# Nanobody mutations at the surface of a halobacterial DUF192 protein

The target, a DUF192 domain-containing protein from Halobacteria, presented a site where nonpolar and aromatic side chains lay among acidic ones. A binder had to cover the oily surface without stripping water from carboxylates that it could not supply with new partners.

Target sequence: MLFVHDRPGTHAYVMRDMAFPLDIVFVASNGTVTRIHHAELPPAGTRDSDLTRYRGTGKYVLEVPYGYTNETGISVGDTVDIDGYDG

Starting nanobody: QVQLQESGGGLVQPGGSLRLSCTASESLSSFDVMGWYRQISGKERELVARIYRLVTKTDYSDSVKGRFTITRDNTKNTVYLQMNSLKRGDTAVYYCNAGFFRGTRFYNIWGQGTQVTVSS

Structure prediction before any mutation:
């Protein structure tokens, strides 16, 4: 899933109501990967206020399967072709 | 069901060039990563080069950097390996590989391999 914010900035994401763990990839306006989080599912019954905040700076955020960045070699500093992303 | 078809292998003299092709049975947009591996006789299969769908980078093993170039042509569903300045040590079976996620699982598919022989 691709999230596009109106402006570059610091954003926070949480694993609310997720069925599976994710890699959360923050991407700057110029396509540079700025931060990667490997986000696991929260323990059952975790309250919203206790959910981990996955923070980063960027204009785009990719939510992909857990381990995606490892399998595809995506690292901080790499350039993402946002227009080539389709799912 | 997805298939990879390699071509372009053969016999070449040291210092020569070859271009390997790997054509997929479906759009390259179905794959997150594609690459070339090789198996030198008596050794483990090793990475040669990789190209990524989402990020604009290519990876090469140290032994081929500056001599080999991986590219892709999405209109032909084909990934290429241009091999220049070939050495006898480049003799191997070269395999195409494509990696992709289906749901939350990562899968790999392999071509059948194509022989490259560098000999005078």
């Amino acid at each position: 899933m691709l999230f596009v914010h109106d402006r570059p900035g610091t954003h926070a994401y949480v694993m609310r109501d997720m069925a599976f763990p994710l890699d959360i990839v923050f991407v700057a306006s110029n396509g540079t990967v700025t931060r990667i989080h490997h986000a696991e599912l929260p323990p059952a019954g975790t309250r919203d206020s206790d959910l981990t905040r996955y923070r980063g700076t960027g204009k785009y955020v990719l939510e992909v399967p857990y381990g995606y960045t490892n399998e595809t070699g995506i690292s901080v500093g790499d350039t993402v072709d946002i227009d080539g992303y389709d799912g | 069901q997805v298939q990879l078809q390699e071509s372009g292998g053969g016999l070449v003299q040291p210092g020569g060039s070859l271009r390997l092709s790997c054509t997929a049975s479906e759009s390259l947009s179905s794959f997150d990563v594609m690459g070339w591996y090789r198996q030198i006789s008596g050794k483990e299969r090793e990475l040669v080069a990789r190209i990524y769908r989402l990020v604009t980078k290519t990876d090469y093993s140290d032994s081929v950097k500056g001599r080999f170039t991986i590219t892709r042509d999405n209109t032909k569903n084909t990934v290429y390996l241009q091999m220049n300045s070939l050495k006898r040590g480049d003799t191997a079976v070269y395999y195409c590989n494509a990696g992709f996620f289906r749901g939350t699982r990562f899968y790999n598919i392999w071509g059948q391999g194509t022989q490259v022989t560098v000999s005078s």

All structures and binding effects were computed, and none was tested by experiment. Residues are numbered sequentially along each chain, not by an antibody scheme.

In the starting model, the nanobody's CDR2 ran alongside target T79 to D81, CDR1 met target Y68, and CDR3 covered target F20, P65 and E71. Each design was made from, and compared with, the best one so far, called the baseline.

## L54S + G103S

L54S + G103S came out far behind in the prediction. Binder L54 had rested against target Y68, V80 and Y85, while G103 had grazed target P65. The mutant could not be placed reliably. Serine may have suited the leucine's nonpolar surroundings poorly, but losing glycine's flexibility could also have mattered.

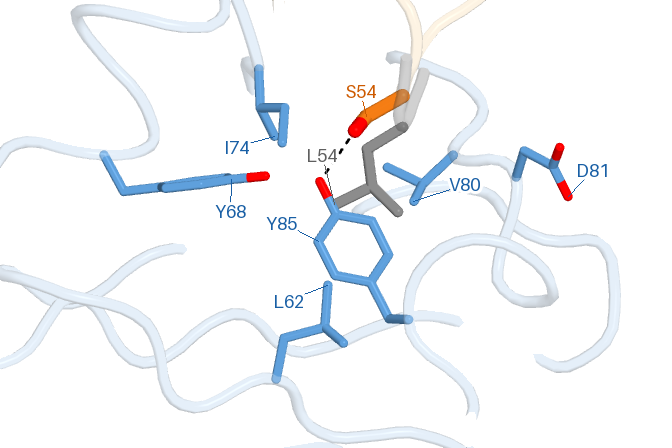
L54S (old side chain gray, new orange) with target residues in blue, including Y68, V80 and Y85. The close-ups each come from a single predicted structure, whose polar contacts are dashed; the discussion ignores those that don't recur across predictions.

## L54A + T56Q

L54A + T56Q left predicted binding about level, and the baseline stayed. A54 touched only target I74, and Q56 lost the threonine's hydrogen bonds to the backbone of target T79. The contacts did not explain why these losses cost so little, but leucine at 54 was evidently not indispensable.

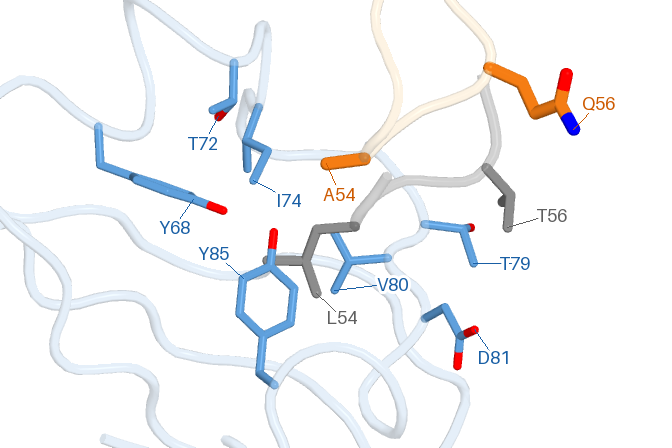
L54A + T56Q with target Y68, I74, T79 and D81.

## K57Q + G103M

K57Q + G103M was predicted to weaken binding greatly. Binder K57 had formed a salt bridge with target D78 and a hydrogen bond to the backbone of target G73. No dependable complex emerged. Neutral glutamine could not preserve the charge pair, although methionine's bulk at 103 was another possible cause.

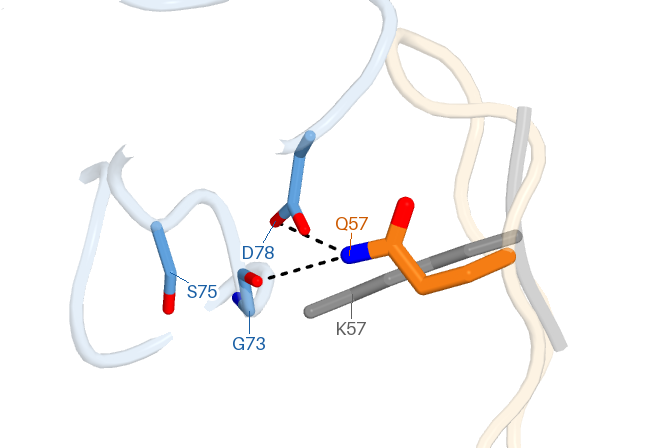
K57Q with target G73, S75 and D78.

## V33G + F106H

V33G + F106H came out ahead in the prediction and became the baseline. H106 lay against target E71, as phenylalanine had, while G33 gave up a marginal contact with it. Binder K57 gained a hydrogen bond to target S75, and binder D32 lost its hold on target Y68. The benefit may have come from the loops resettling, and neither mutation could be credited alone.

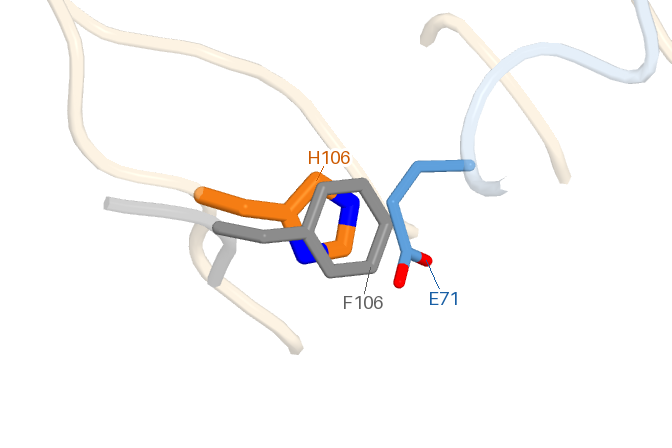
F106H with target E71.

## T56I + H106F

With T56I + H106F, the design fell behind in the prediction. Where threonine had only brushed target T79, I56 made a backbone hydrogen bond to it and leaned on target T79 and D81. F106 stayed against target E71. Losses elsewhere, including the bond from binder K57 to target S75, may have offset these gains.

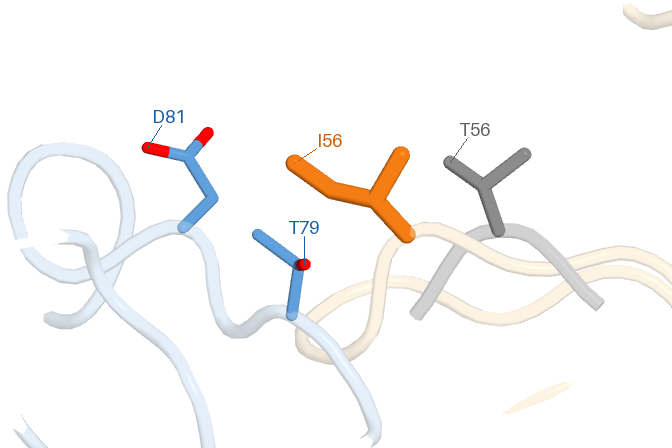
T56I with target T79 and D81.

## D32R + V55I

A large weakening of binding was predicted for D32R + V55I. Binder D32 had touched target T72, and V55 had nestled among target I74, D78 and V80. The mutant's position was uncertain. Arginine's charge might seem suited to an acidic target, but either larger side chain could have crowded the interface.

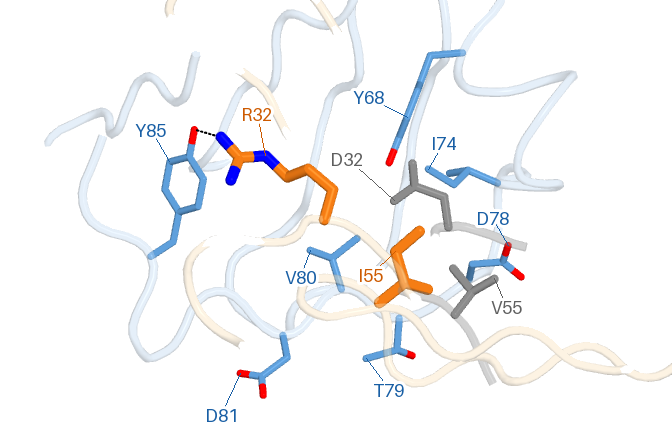
D32R + V55I with target Y68, I74, D78 and V80.

## R53Y + V55I

R53Y + V55I finished far behind in the prediction. Binder R53 had donated a hydrogen bond to the backbone of target G84, and the mutant had no convincing binding arrangement. The recurrence of V55I suggested limited room at 55, though removing a positive charge near acidic residues could also have hurt.

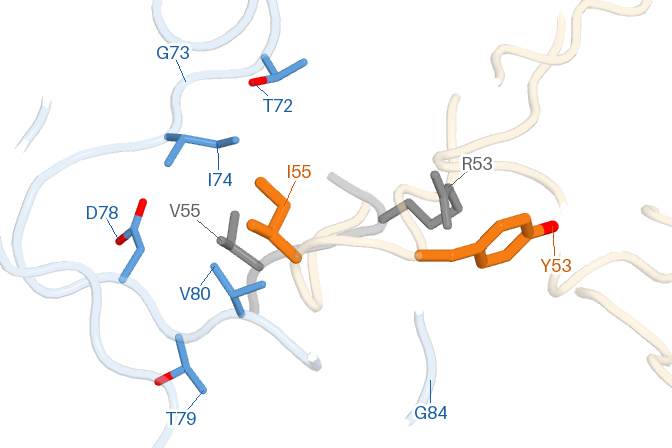
R53Y + V55I with target I74, D78, V80 and G84.

## D32Q + Y52L + L54Y + V55I

D32Q + Y52L + L54Y + V55I was predicted to weaken binding sharply. All four binder positions had touched the target, with Y52 lying over target T72 and G73. New contacts could not be assigned with confidence. Reshaping three CDR2 side chains together plausibly spoiled the loop's fit.

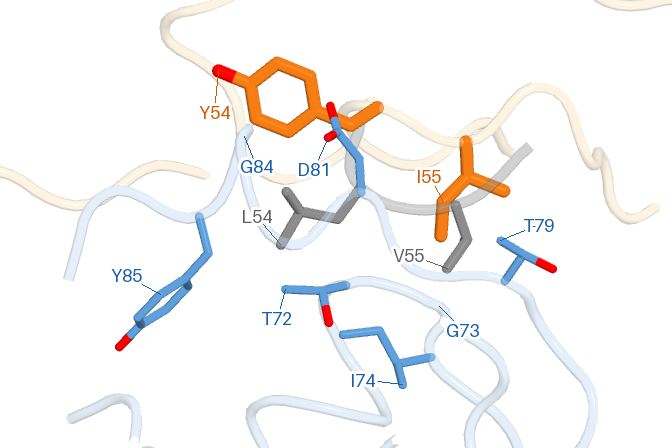
L54Y + V55I laid onto the earlier design's pose, with target I74, D81, G84 and Y85.

## F31L + V55A + T104V + H106F

The prediction put F31L + V55A + T104V + H106F behind the baseline. A55 only skimmed target I74 and V80, which valine had covered, and V104 kept target F20 but lost P65. F106 still met target E71, and position 31 remained without a lasting contact. Reduced nonpolar burial was a reasonable explanation.

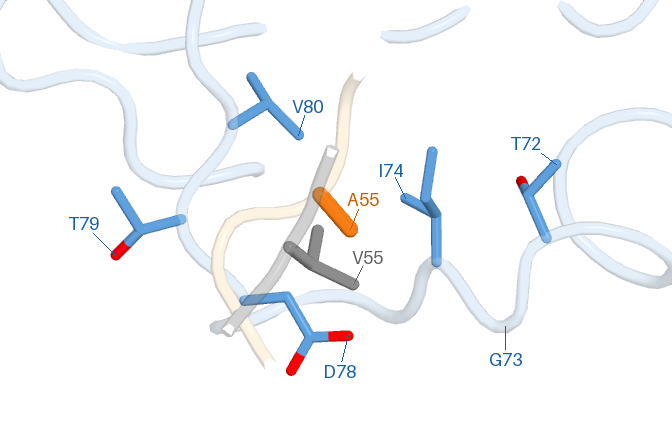
V55A with target I74, D78 and V80.

## R53K + V55A + R105E + H106Y

R53K + V55A + R105E + H106Y came out far behind in the prediction. K53 lost the hydrogen bond to target G84, and A55 retained only target I74. Y106 stayed beside target E71, while position 105 had no stable partner before or after. The losses pointed toward CDR2 without singling out a mutation.

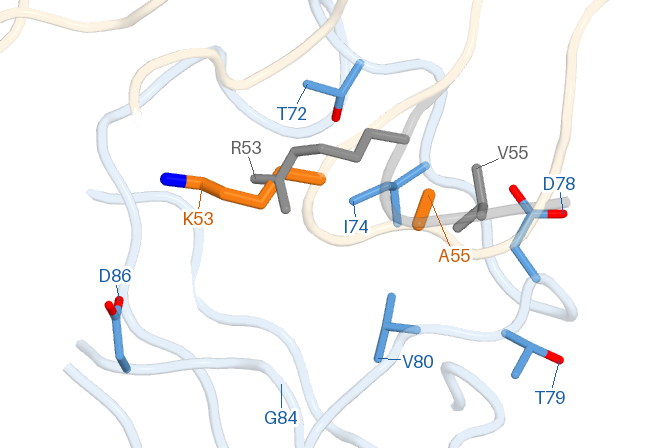
R53K + V55A with target I74, V80, G84 and D86.

## Y52W + L54S

Y52W + L54S was predicted to weaken binding severely. Binder Y52 had covered target T72 and G73, and L54 had met target Y68, G84 and Y85. The mutant yielded no trustworthy placement. This again cast suspicion on serine at 54, although tryptophan may also have been too large at 52.

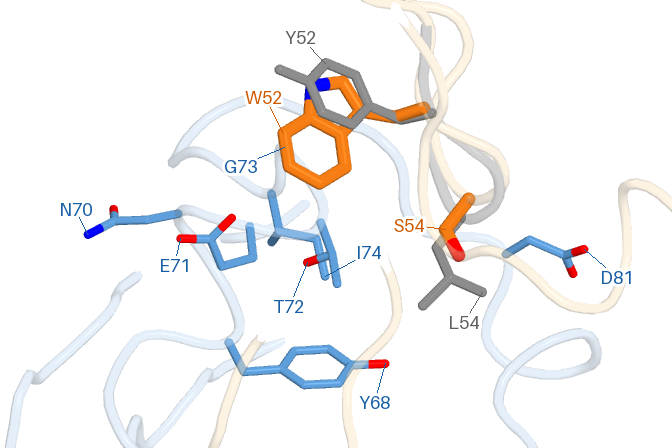
Y52W + L54S laid onto the earlier design's pose, with target Y68, T72, G73 and D81.

## T56I + R105E + H106F + N108K

T56I + R105E + H106F + N108K was predicted to strengthen binding, and all four mutations were carried forward. I56 replaced a glancing contact with a backbone hydrogen bond to target T79 and packing along target T79, V80 and D81. F106 remained on target E71, and binder R53 gained a salt bridge with target D86.

T56I + H106F alone had fallen behind the same baseline, so the difference lay in R105E, N108K or both. Neither engaged the target steadily, which suggested an indirect effect, perhaps on the shape of CDR3.

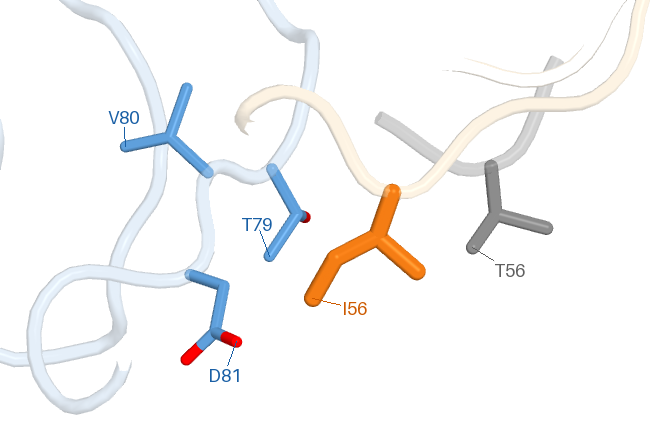
T56I with target T79, V80 and D81.

## D32N + L54F

D32N + L54F fell far behind in the prediction. F54 kept the leucine's contacts and extended to target L62 and I82, while N32 lost the hydrogen bond to target Y68 and touched target T72 instead. The lost bond, or strain from accommodating the ring, may have outweighed the broader contact.

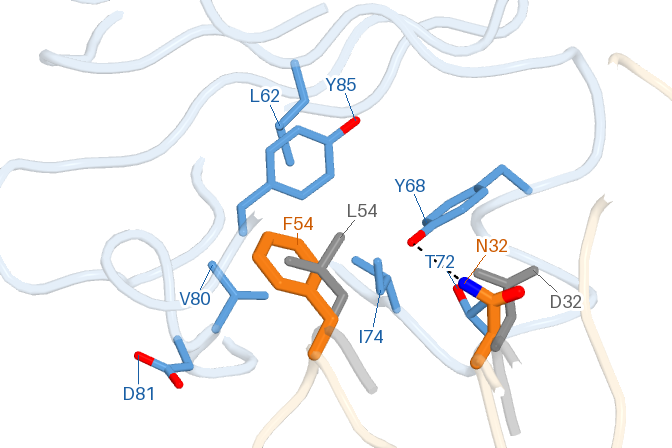
D32N + L54F with target L62, Y68, T72 and Y85.

## F31L + F106W

F31L + F106W moved ahead in the prediction and became the baseline. W106 kept the contact with target E71, added a hydrogen bond to it and reached target T72. Unlike phenylalanine, tryptophan offers a ring NH donor, which suits an acidic neighbor. Position 31 made no persistent contact either way, so W106 was the likelier contributor, though it was not tested alone.

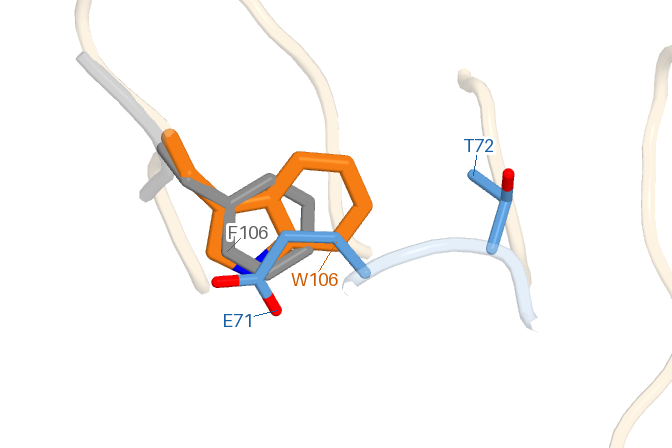
F106W with target E71 and T72.

## L54Y + W106K

For L54Y + W106K, predicted binding weakened greatly. Binder L54 had sat among target Y68, I74, V80 and Y85, and W106 had bonded to target E71. The new interface was too uncertain to read. Any attraction between lysine and the glutamate apparently could not make up for the lost ring, the bulkier residue at 54, or both.

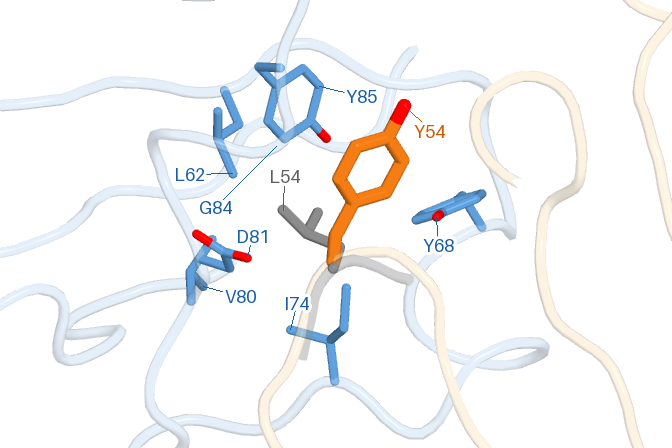
L54Y with target Y68, I74, V80 and Y85.

## Y52N + F101N + G103W + T104I

Y52N + F101N + G103W + T104I landed far behind in the prediction. Binder F101 had spanned target P65, G67, Y68 and E71, with Y52 against target T72 and T104 against target F20. No credible complex formed in the model. Removing two interface rings while replacing glycine with tryptophan probably disrupted the match in shape.

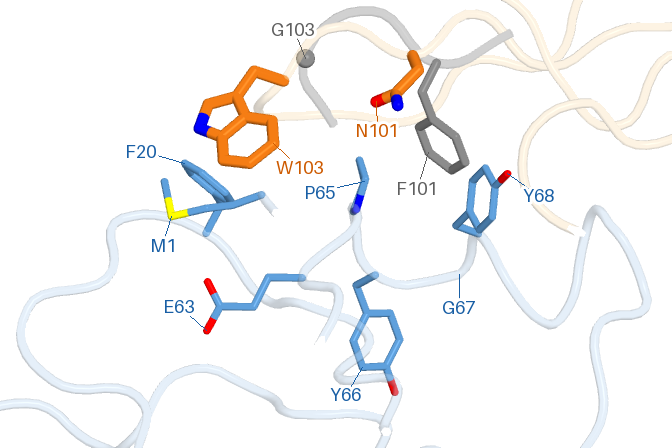
F101N + G103W with target F20, P65, G67 and Y68.

## L54F + F101Y

L54F + F101Y was predicted to weaken binding. F54 again reached target L62 and I82 but left target Y68. Y101 gained a hydrogen bond to the backbone of target Y68 while losing target G67 and E71. Either exchange may have been unfavorable.

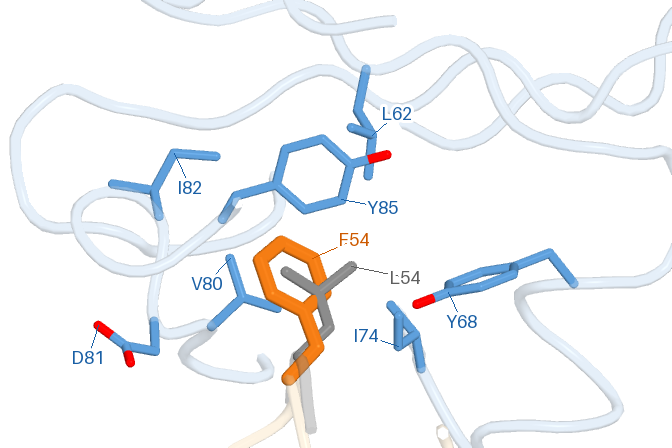
L54F with target L62, Y68, I82 and Y85.

## I56T + W106F

The double reversion I56T + W106F came out far behind in the prediction. T56 kept the backbone hydrogen bond to target T79 but lost the packing along target T79 to D81. F106 lost the hydrogen bond to target E71 and the contact with target T72. This supported I56 and W106 as a pair without apportioning their value.

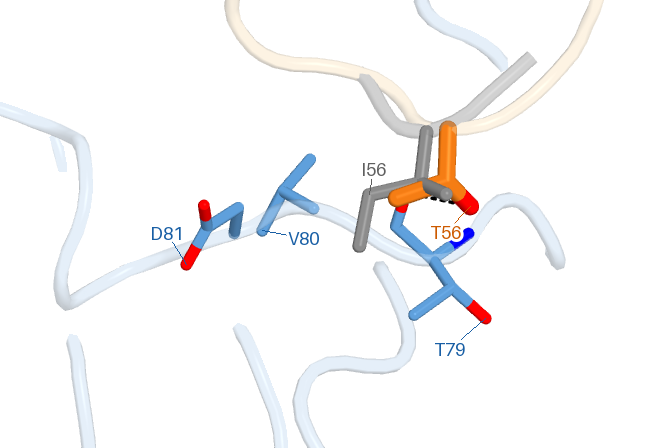
I56T with target T79, V80 and D81.

## F31L + V33G + T56I + R105E + F106W + N108K

The best design overall carried these six mutations and came out far ahead of the starting nanobody in the prediction. Its interface was modeled with moderate confidence.

Final nanobody: QVQLQESGGGLVQPGGSLRLSCTASESLSSLDGMGWYRQISGKERELVARIYRLVIKTDYSDSVKGRFTITRDNTKNTVYLQMNSLKRGDTAVYYCNAGFFRGTEWYKIWGQGTQVTVSS

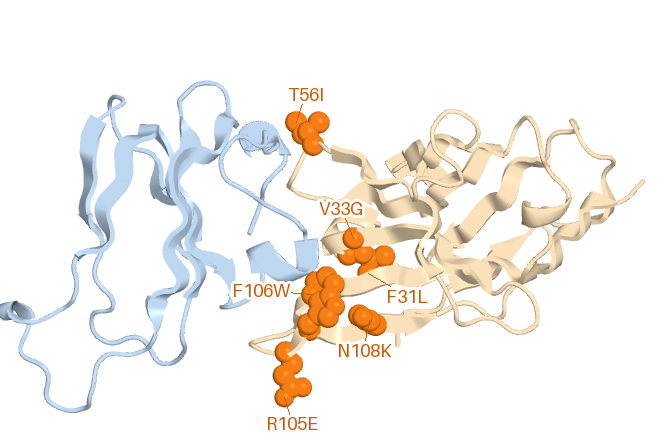
The final complex, with the target pale blue, the binder pale orange and side chains that differ from the start as orange spheres.

## What the predictions favored

The predictions favored a CDR2 that paired its backbone with target T79 and D81 and covered the nearby surface with aliphatic side chains: leucine at 54, valine at 55 and, in the company of E105 and K108, isoleucine at 56. Polar partners bordered this patch, with binder K57 at target D78 and binder D32 at target Y68. Aromatic binder residues covered the rest: Y52 at target T72, F101 around target P65 and Y68, and W106, combining a broad ring with a hydrogen bond donor, at target E71.

Disfavored designs carried serine or an aromatic ring at binder position 54, alanine or isoleucine at 55, a neutral residue at 57, or replacements for Y52, R53, F101 or G103. Each of these came with other mutations, so the individual cautions remained inferences. Overall, the models appeared to reward side chains of fitting size more than additional contacts or positive charge alone.